# Binder design at the exposed tryptophan of a DUF192 protein

A tryptophan on a surface loop is the most distinctive residue of this site, offering a broad aromatic face among mostly polar and charged neighbours. It belongs to a DUF192 domain-containing protein from a Gemmatimonadota bacterium, and the binder is a 76-residue miniprotein. Every structure and binding outcome here is computed, and none is measured.

Target sequence: MKIVHWPFTIILAIGSVLGTARDSRFVAQSSLTQVGTALVILDNDTITAEVAATSEERSKGLMDREEVPDGTGMLFTFEREAMRTFWMQDTLVDLDIAFLDASMTIIDIQEMESGSSQIYESSGPAKFALEVPKGWFAEHHIMIGSRAKIVFL

Starting binder: MTKKEFIIKVLEKLKEKYGADPDDIEVFVSVNKKKGIAKVLYKVNGKIYQKEINIKGVEDPYKYTLDEIIEEIKKQ

Folding the sequences together gives this model.
């Protein structure tokens, strides 16, 4: 079960709350605040992403992970658009990265080799970055100009 | 010392030294005990700095690396 050993835990509120079982407060409380999670929707495809929002979370990224299951990844969030730098030292899996502007439009896609000492810089100011397993964007026909919808859980 | 603590302390020092927005400071660290090498990369005010530090036989690699990096930042 690929999802069982993944750090993402999505706890659906299965409650007796009349009217709606989709109270976001209950879902957020059930997540225990260990890992932020977002759904990144690109066309008809979805990545379930860990959210890296603090400088520490972003710096760690997916380092030391032995696998990144298909359909999962990491969403890096920033307060504003700027040129962004990524580093694959200590990252054990090949990843592809998409950089997104404040409109959630992909402005750049790069392939990143596991353990590379190469510095990967965005081609323009980005407010988001999405790391996925190598080949995912190409397989799903996601290109520069694709617009994402991001749903934070 | 943990990697998380290292990153936070370097971010704080760079913010203090340069007055830079934390959202624009990037810090990366790699400790390889087998090779006895720590590598640090950080970006502040658009400039990238890199340092490789010998950690062979060091009891607390992150703390030792932090002390070295803090001294380098002070000299800038």

The binder's first helix lies against the target helix bearing Ser55, Glu56 and Ser59. A binder loop then runs past target Arg58, Arg80 and Arg84, and the binder's strands cover the tryptophan, Trp87, and nearby Ile119.

## 1. Positions 24, 28 and 29

The first design changes aspartate 24 to arginine, phenylalanine 28 to valine and valine 29 to alanine. Binder Asp24 forms salt bridges with target Arg80 and Arg84, Phe28 rests on target Ser59 and Trp87, and Val29 only grazes target Trp87 and Asp90.

The result is a much poorer predicted binder than the start, with no reliable placement on the target. Putting a positive charge beside two arginines is a plausible cause, as is shrinking the cover over Trp87, but the effects cannot be separated.

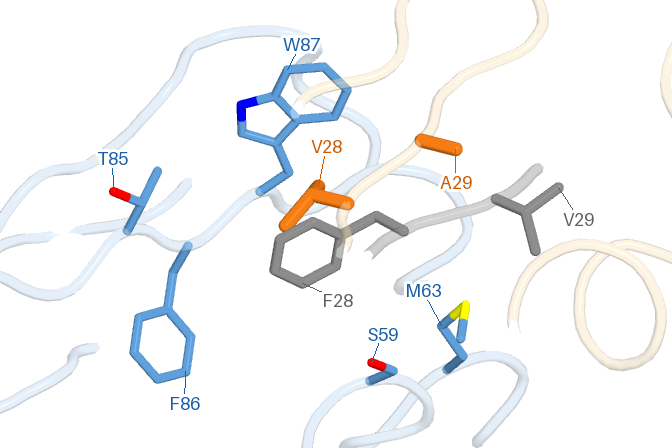
Phenylalanine 28 to valine and valine 29 to alanine near target Ser59 and Trp87, with old side chains gray, new ones orange and target residues blue. Dashes in these pictures mark polar contacts in a single prediction; the description keeps to bonds found in a majority of the models.

## 2. Position 26

Still on the starting binder, this design takes glutamate 26 to tyrosine. The glutamate lies against target Thr85 and hydrogen-bonds to its backbone.

The predicted effect is negative, and the binding geometry becomes uncertain. The ring may not fit these surroundings well enough to make up for the glutamate's hydrogen bond.

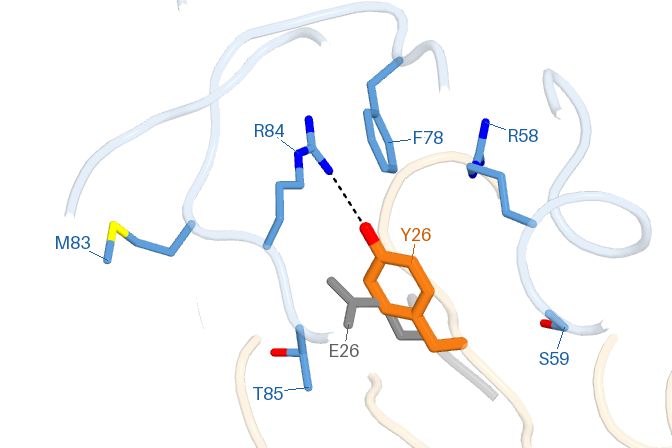
Glutamate 26 to tyrosine, with target Arg58, Phe78, Arg84 and Thr85.

## 3. Positions 4, 26 and 28

Three replacements come together: lysine 4 to asparagine, glutamate 26 to serine and phenylalanine 28 to leucine. The original side chains touch target Glu56, Thr85, and the Ser59 and Trp87 pair, respectively.

By the model, this design is less likely to bind, and it settles into no dependable pose. All three new side chains are smaller and may fall short of their partners, though none can be singled out. The starting binder remains the best design so far.

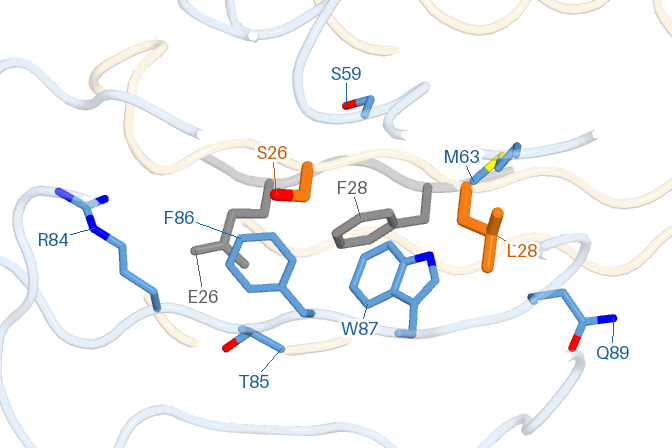
Phenylalanine 28 to leucine and glutamate 26 to serine, near target Ser59, Thr85 and Trp87.

## 4. Position 3

The replacement is lysine 3 to arginine, in the binder's first helix, where the lysine makes a salt bridge with target Asp64.

The modelled interface improves greatly. Arg3 gives up that salt bridge but hydrogen-bonds to both the side chain and backbone of target Ser59 and leans on Met63. Binder Ile8 loses touch with target Glu56. The likely advantage is arginine's flat guanidinium group, which keeps the charge while offering more hydrogen-bond donors and more packing surface. This becomes the best design so far, and Arg3 is carried forward.

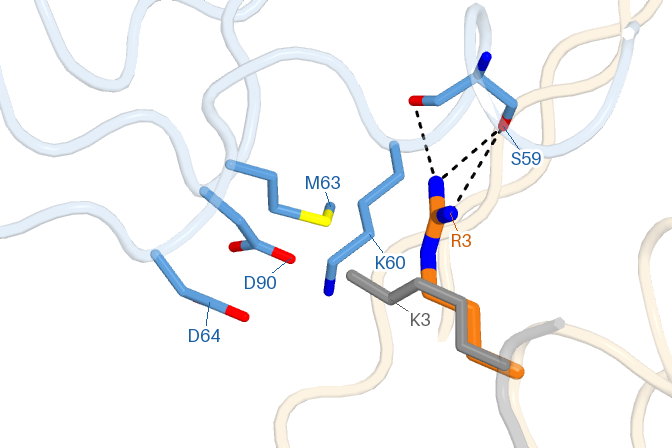
Lysine 3 to arginine, beside target Ser59, Met63 and Asp64.

## 5. Position 28

With Arg3 in place, the next design changes phenylalanine 28 to proline, at the loop position that spans target Ser59 and Trp87.

It is a far poorer predicted binder, and the model cannot place it with confidence. Proline is much smaller and restricts the backbone, so it probably leaves part of this patch uncovered, with no neighbour filling in.

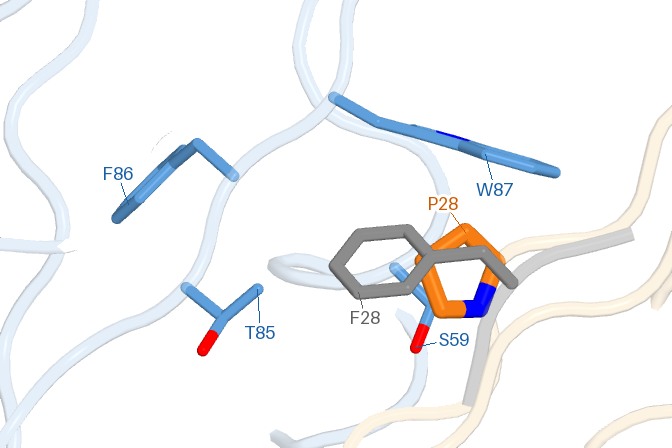
Phenylalanine 28 to proline, with target Ser59, Thr85, Phe86 and Trp87.

## 6. Position 26

The replacement of glutamate 26 to tyrosine returns, now alongside Arg3. It again removes the side chain that hydrogen-bonds to the backbone of target Thr85.

The modelled interface deteriorates sharply. Tyr26 lies against target Phe78 and Thr85 and hydrogen-bonds to Arg84. However, binder Arg3 loses its bond to the target's Ser59 side chain, and binder Lys39 leaves target Trp87. With Phe28 still next to it, the ring seems to be accommodated only at a cost elsewhere.

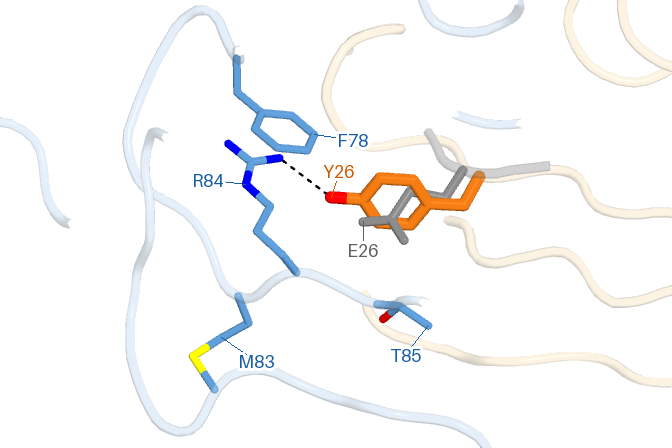
Glutamate 26 to tyrosine, near target Phe78, Arg84 and Thr85.

## 7. Position 28

Here the change is phenylalanine 28 to serine, putting a small polar group where a ring meets target Ser59 and Trp87.

The predicted effect is strongly negative. Ser28 still touches Trp87 and gains a hydrogen bond to target Gln89, but no longer reaches Ser59. One polar contact is apparently poor compensation for the lost hydrophobic cover.

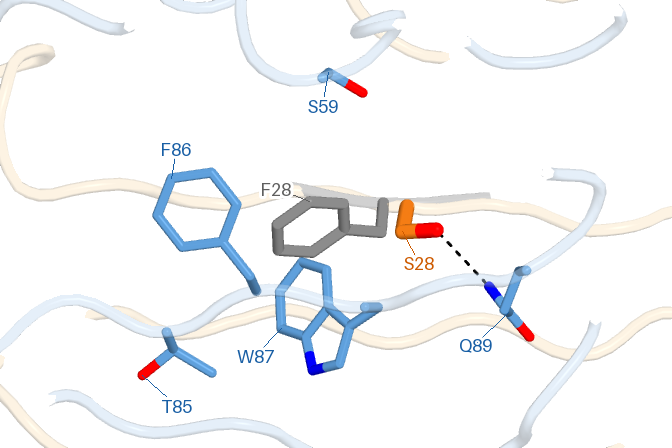
Phenylalanine 28 to serine, with target Ser59, Trp87 and Gln89.

## 8. Position 50

This design shortens glutamine 50 to asparagine on the binder's third strand. The glutamine has only marginal contact with target Ile119.

The model rates it less likely to bind than the best design so far. Asn50 brushes Ile119 just as lightly, so the contacts do not explain the decline.

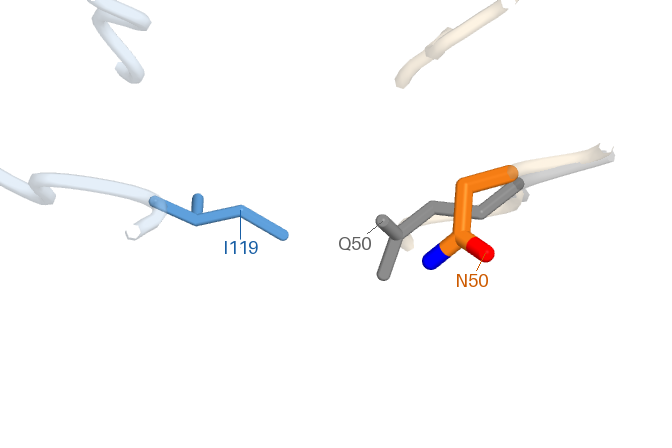
Glutamine 50 to asparagine, next to target Ile119.

## 9. Position 3

A charge reversal follows, arginine 3 to glutamate. The arginine hydrogen-bonds to target Ser59 and rests against Met63.

This makes a much poorer predicted binder. Glu3 keeps neither interaction and merely skims target Lys60, although binder Asp23 gains a hydrogen bond to the backbone of target Arg80. Glutamate cannot donate hydrogen bonds as arginine does, and nearby target Asp64 probably repels it.

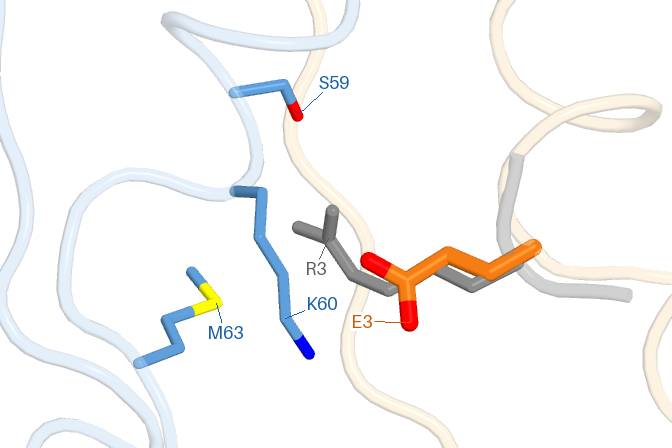
Arginine 3 to glutamate, beside target Ser59, Lys60 and Met63.

## 10. Position 30

On the binder's first strand, the replacement is serine 30 to histidine. The serine sits against target Gln89 and hydrogen-bonds to Asp90.

The modelled interface deteriorates. His30 preserves both interactions and adds packing against target Trp87 and Asp90, so lost contacts are not the explanation. The larger side chain may crowd a spot that serine fits comfortably.

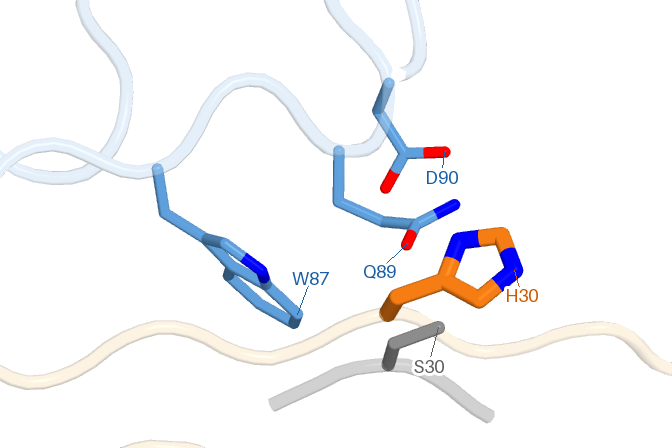
Serine 30 to histidine, with target Trp87, Gln89 and Asp90.

## 11. Position 7

This design changes isoleucine 7 to tyrosine, where the binder's first helix meets target Glu56 and Ser59.

By the model, binding becomes far less likely. Tyr7 keeps those contacts and reaches target Ser55, hydrogen-bonding to its backbone, while the backbone of binder Pro22 loses its own bond to Ser55. The bulky ring may disturb how the helix and loop sit together. The best design so far still carries only the Arg3 replacement.

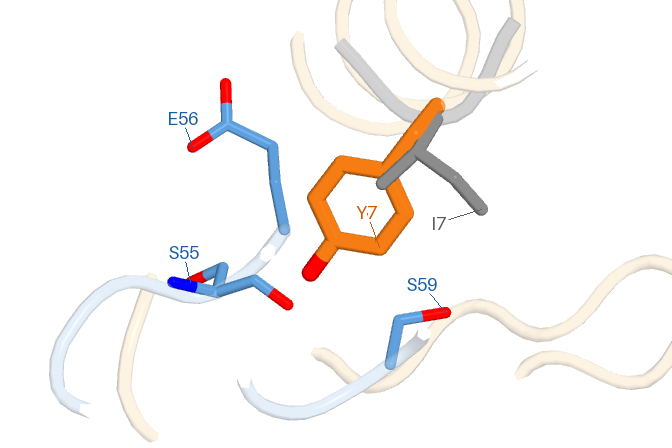
Isoleucine 7 to tyrosine, against target Ser55, Glu56 and Ser59.

## 12. Positions 11, 26 and 28

This design combines leucine 11 to isoleucine, glutamate 26 to tyrosine and phenylalanine 28 to proline. Binder Leu11 touches target Ser55, Glu26 bonds to the target's Thr85 backbone, and Phe28 covers target Ser59 and Trp87.

It is a far better predicted binder. Tyr26 now lies among target Arg58, Ser59, Thr85, Phe86 and Trp87, and hydrogen-bonds to the Trp87 backbone. Pro28 stays against Trp87, while Ile11 reaches target Glu56 as well as Ser55.

The changes spread further. Binder Arg3 trades its hydrogen bonds to Ser59 for salt bridges with target Asp64 and Asp90. Binder Ile7 gains contact with target Lys60, and binder Lys43 loses its salt bridge with target Glu121.

Tyr26 and Pro28 are each unfavorable alone, which suggests cooperation: proline may vacate space that tyrosine then fills. Ile11 is never tested separately, so the gain belongs to the set. All three are carried forward with Arg3 as the best design so far.

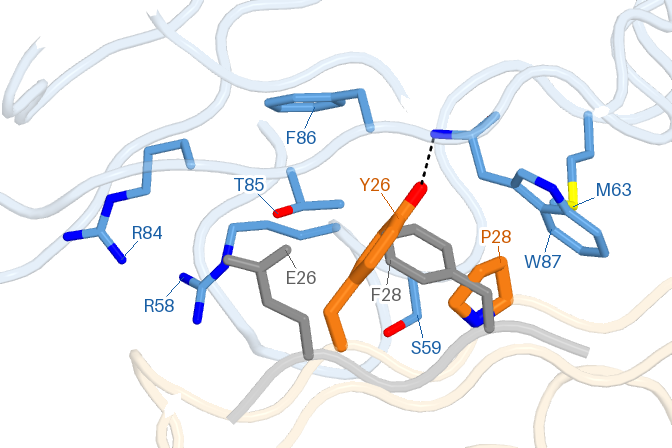
Glutamate 26 to tyrosine and phenylalanine 28 to proline, with target Arg58, Ser59, Thr85, Phe86 and Trp87.

## 13. Position 24

The replacement is aspartate 24 to serine. At this stage the aspartate has one salt bridge, with target Arg80.

The predicted effect is large and negative. Ser24 makes no lasting contact, binder Asp23 loses its bond to the Arg80 backbone, and binder Ile48 parts from target Ile119. The negative charge probably helps anchor the loop against the target's arginines.

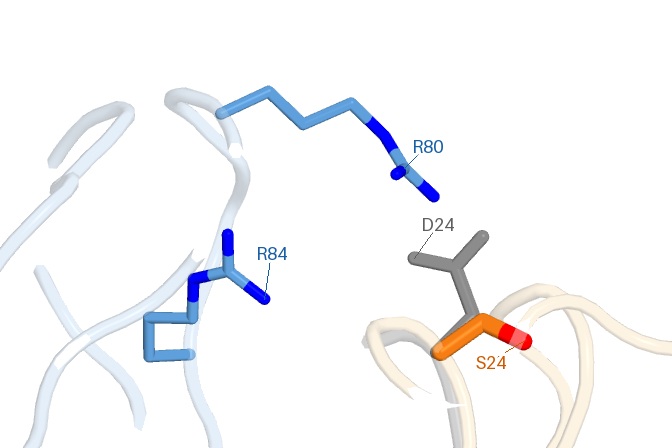
Aspartate 24 to serine, near target Arg80 and Arg84.

## 14. Positions 3, 22 and 43

This design changes arginine 3 to tyrosine, proline 22 to tyrosine and lysine 43 to tyrosine. Binder Arg3 touches target Met63 and pairs with Asp64 and Asp90. The Pro22 backbone hydrogen-bonds to target Arg58, and Lys43 both rests on and hydrogen-bonds to target Thr85.

The modelled interface deteriorates badly, leaving no trustworthy pose. Losing Arg3's charge, freeing the loop backbone and adding three bulky rings could each contribute.

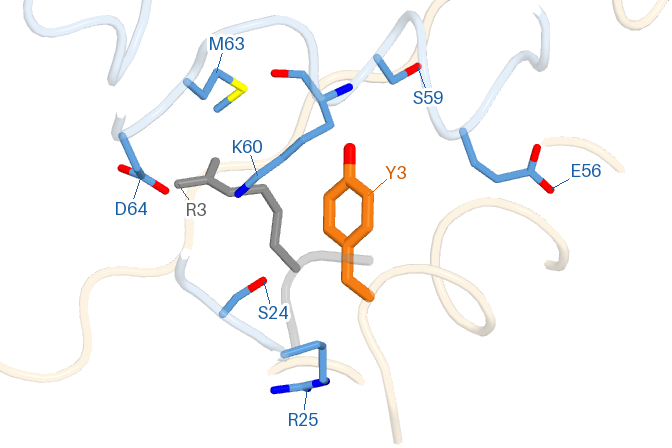
Arginine 3 to tyrosine, with target Ser59, Lys60, Met63 and Asp64.

## 15. Position 41

On the binder's second strand, the change is leucine 41 to tryptophan. The leucine nestles against target Trp87 and Ile119.

The design is much less likely to bind, by the model, and its position on the target is unresolved. An indole is hydrophobic too, but probably too large for the space leucine occupies.

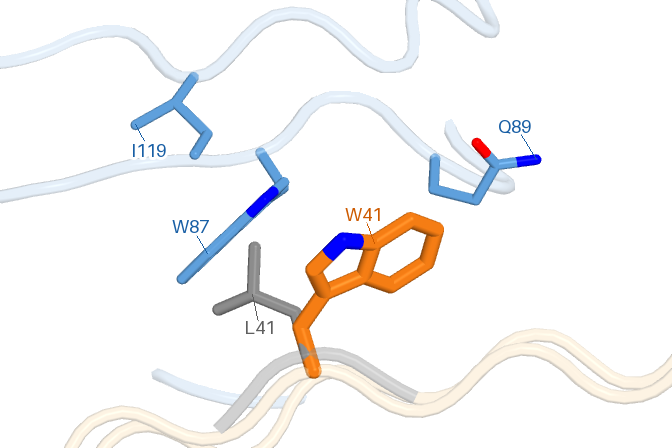
Leucine 41 to tryptophan, beside target Trp87, Gln89 and Ile119.

## 16. Positions 4, 41 and 43

The replacements are lysine 4 to histidine, leucine 41 to arginine and lysine 43 to glutamine. Beforehand, Lys4 touches target Glu56, Leu41 spans target Trp87 and Ile119, and Lys43 hydrogen-bonds to target Thr85.

A far poorer predicted binder results. His4 has no persistent partner, and Gln43 hardly reaches Thr85. Arg41 keeps Trp87 and bonds to the backbone of target Ser117, but loses Ile119. Binder Ile7 also leaves target Lys60, and the binder's Ile25 backbone loses its bond to target Ser55. A charge may suit the hydrophobic patch at position 41 poorly, though the losses are too widespread to assign to one replacement.

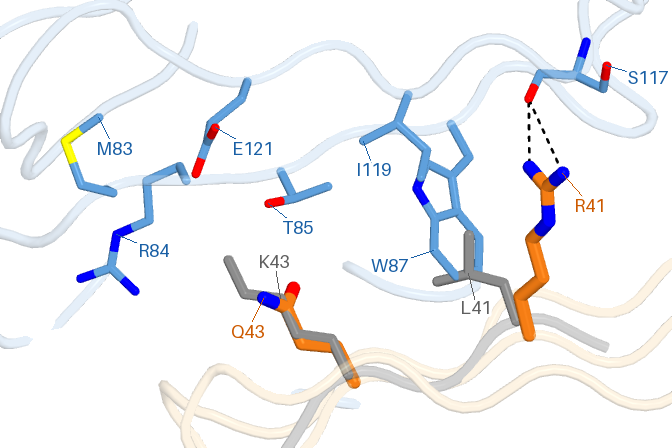
Leucine 41 to arginine and lysine 43 to glutamine, with target Thr85, Trp87, Ser117 and Ile119.

## 17. Position 30

This design takes serine 30 to arginine. The serine now touches target Trp87 and Gln89 and hydrogen-bonds to Asp90.

The predicted effect is negative. Arg30 lies against target Met63, Gln89 and Asp90 and bonds to the Gln89 backbone, but forms no salt bridge. Binder Arg3 loses its pairing with Asp90, binder Lys39 shifts from target Trp87 to Gln89, and binder Ile7 leaves target Lys60. As with histidine, extra bulk seems unwelcome, and here it may displace useful neighbours.

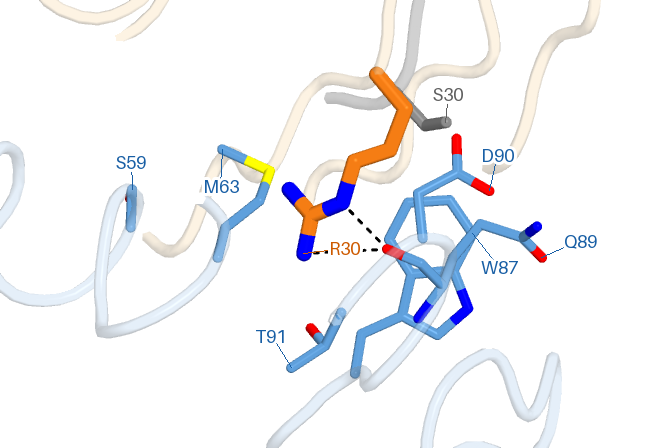
Serine 30 to arginine, near target Met63, Trp87, Gln89 and Asp90.

## What the predictions favor for this target

The best design overall is design 12, carrying Arg3, Ile11, Tyr26 and Pro28. It is a far better predicted binder than the start, and its interface is modelled with confidence.

Final binder: MTRKEFIIKVIEKLKEKYGADPDDIYVPVSVNKKKGIAKVLYKVNGKIYQKEINIKGVEDPYKYTLDEIIEEIKKQ

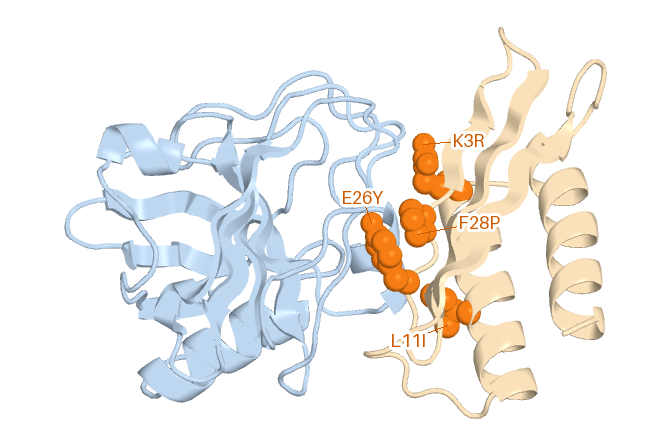
The whole final complex, with the target pale blue, the binder pale orange and side chains that differ from the start as orange spheres.

The predictions favor closely fitted cover over target Trp87. Binder Tyr26 and Pro28 supply it, helped by Lys39 and by a medium-sized hydrophobic residue, Leu41, that also reaches target Ile119. Tyr26 and Pro28 are best kept together with Ile11, the only setting in which they improve the modelled interface.

Around that centre, the model prefers complementary charges. Arginine at binder position 3 serves target Asp64 and Asp90, while binder Asp23 and Asp24 face target Arg58, Arg80 and Arg84. Asp23 is never varied, so its role is inferred from contacts alone. Aliphatic side chains at binder positions 7, 8 and 11 line the target helix, a small serine at 30 bonds to target Asp90, and Lys43 holds target Thr85.

The predictions disfavor an acid at binder position 3, loss of the acid at 24, and shrinking Phe28 on its own. They also disfavor larger side chains at 7, 30 and 41, even where these add contacts, since a local gain can come with the loss of a neighbour's interaction.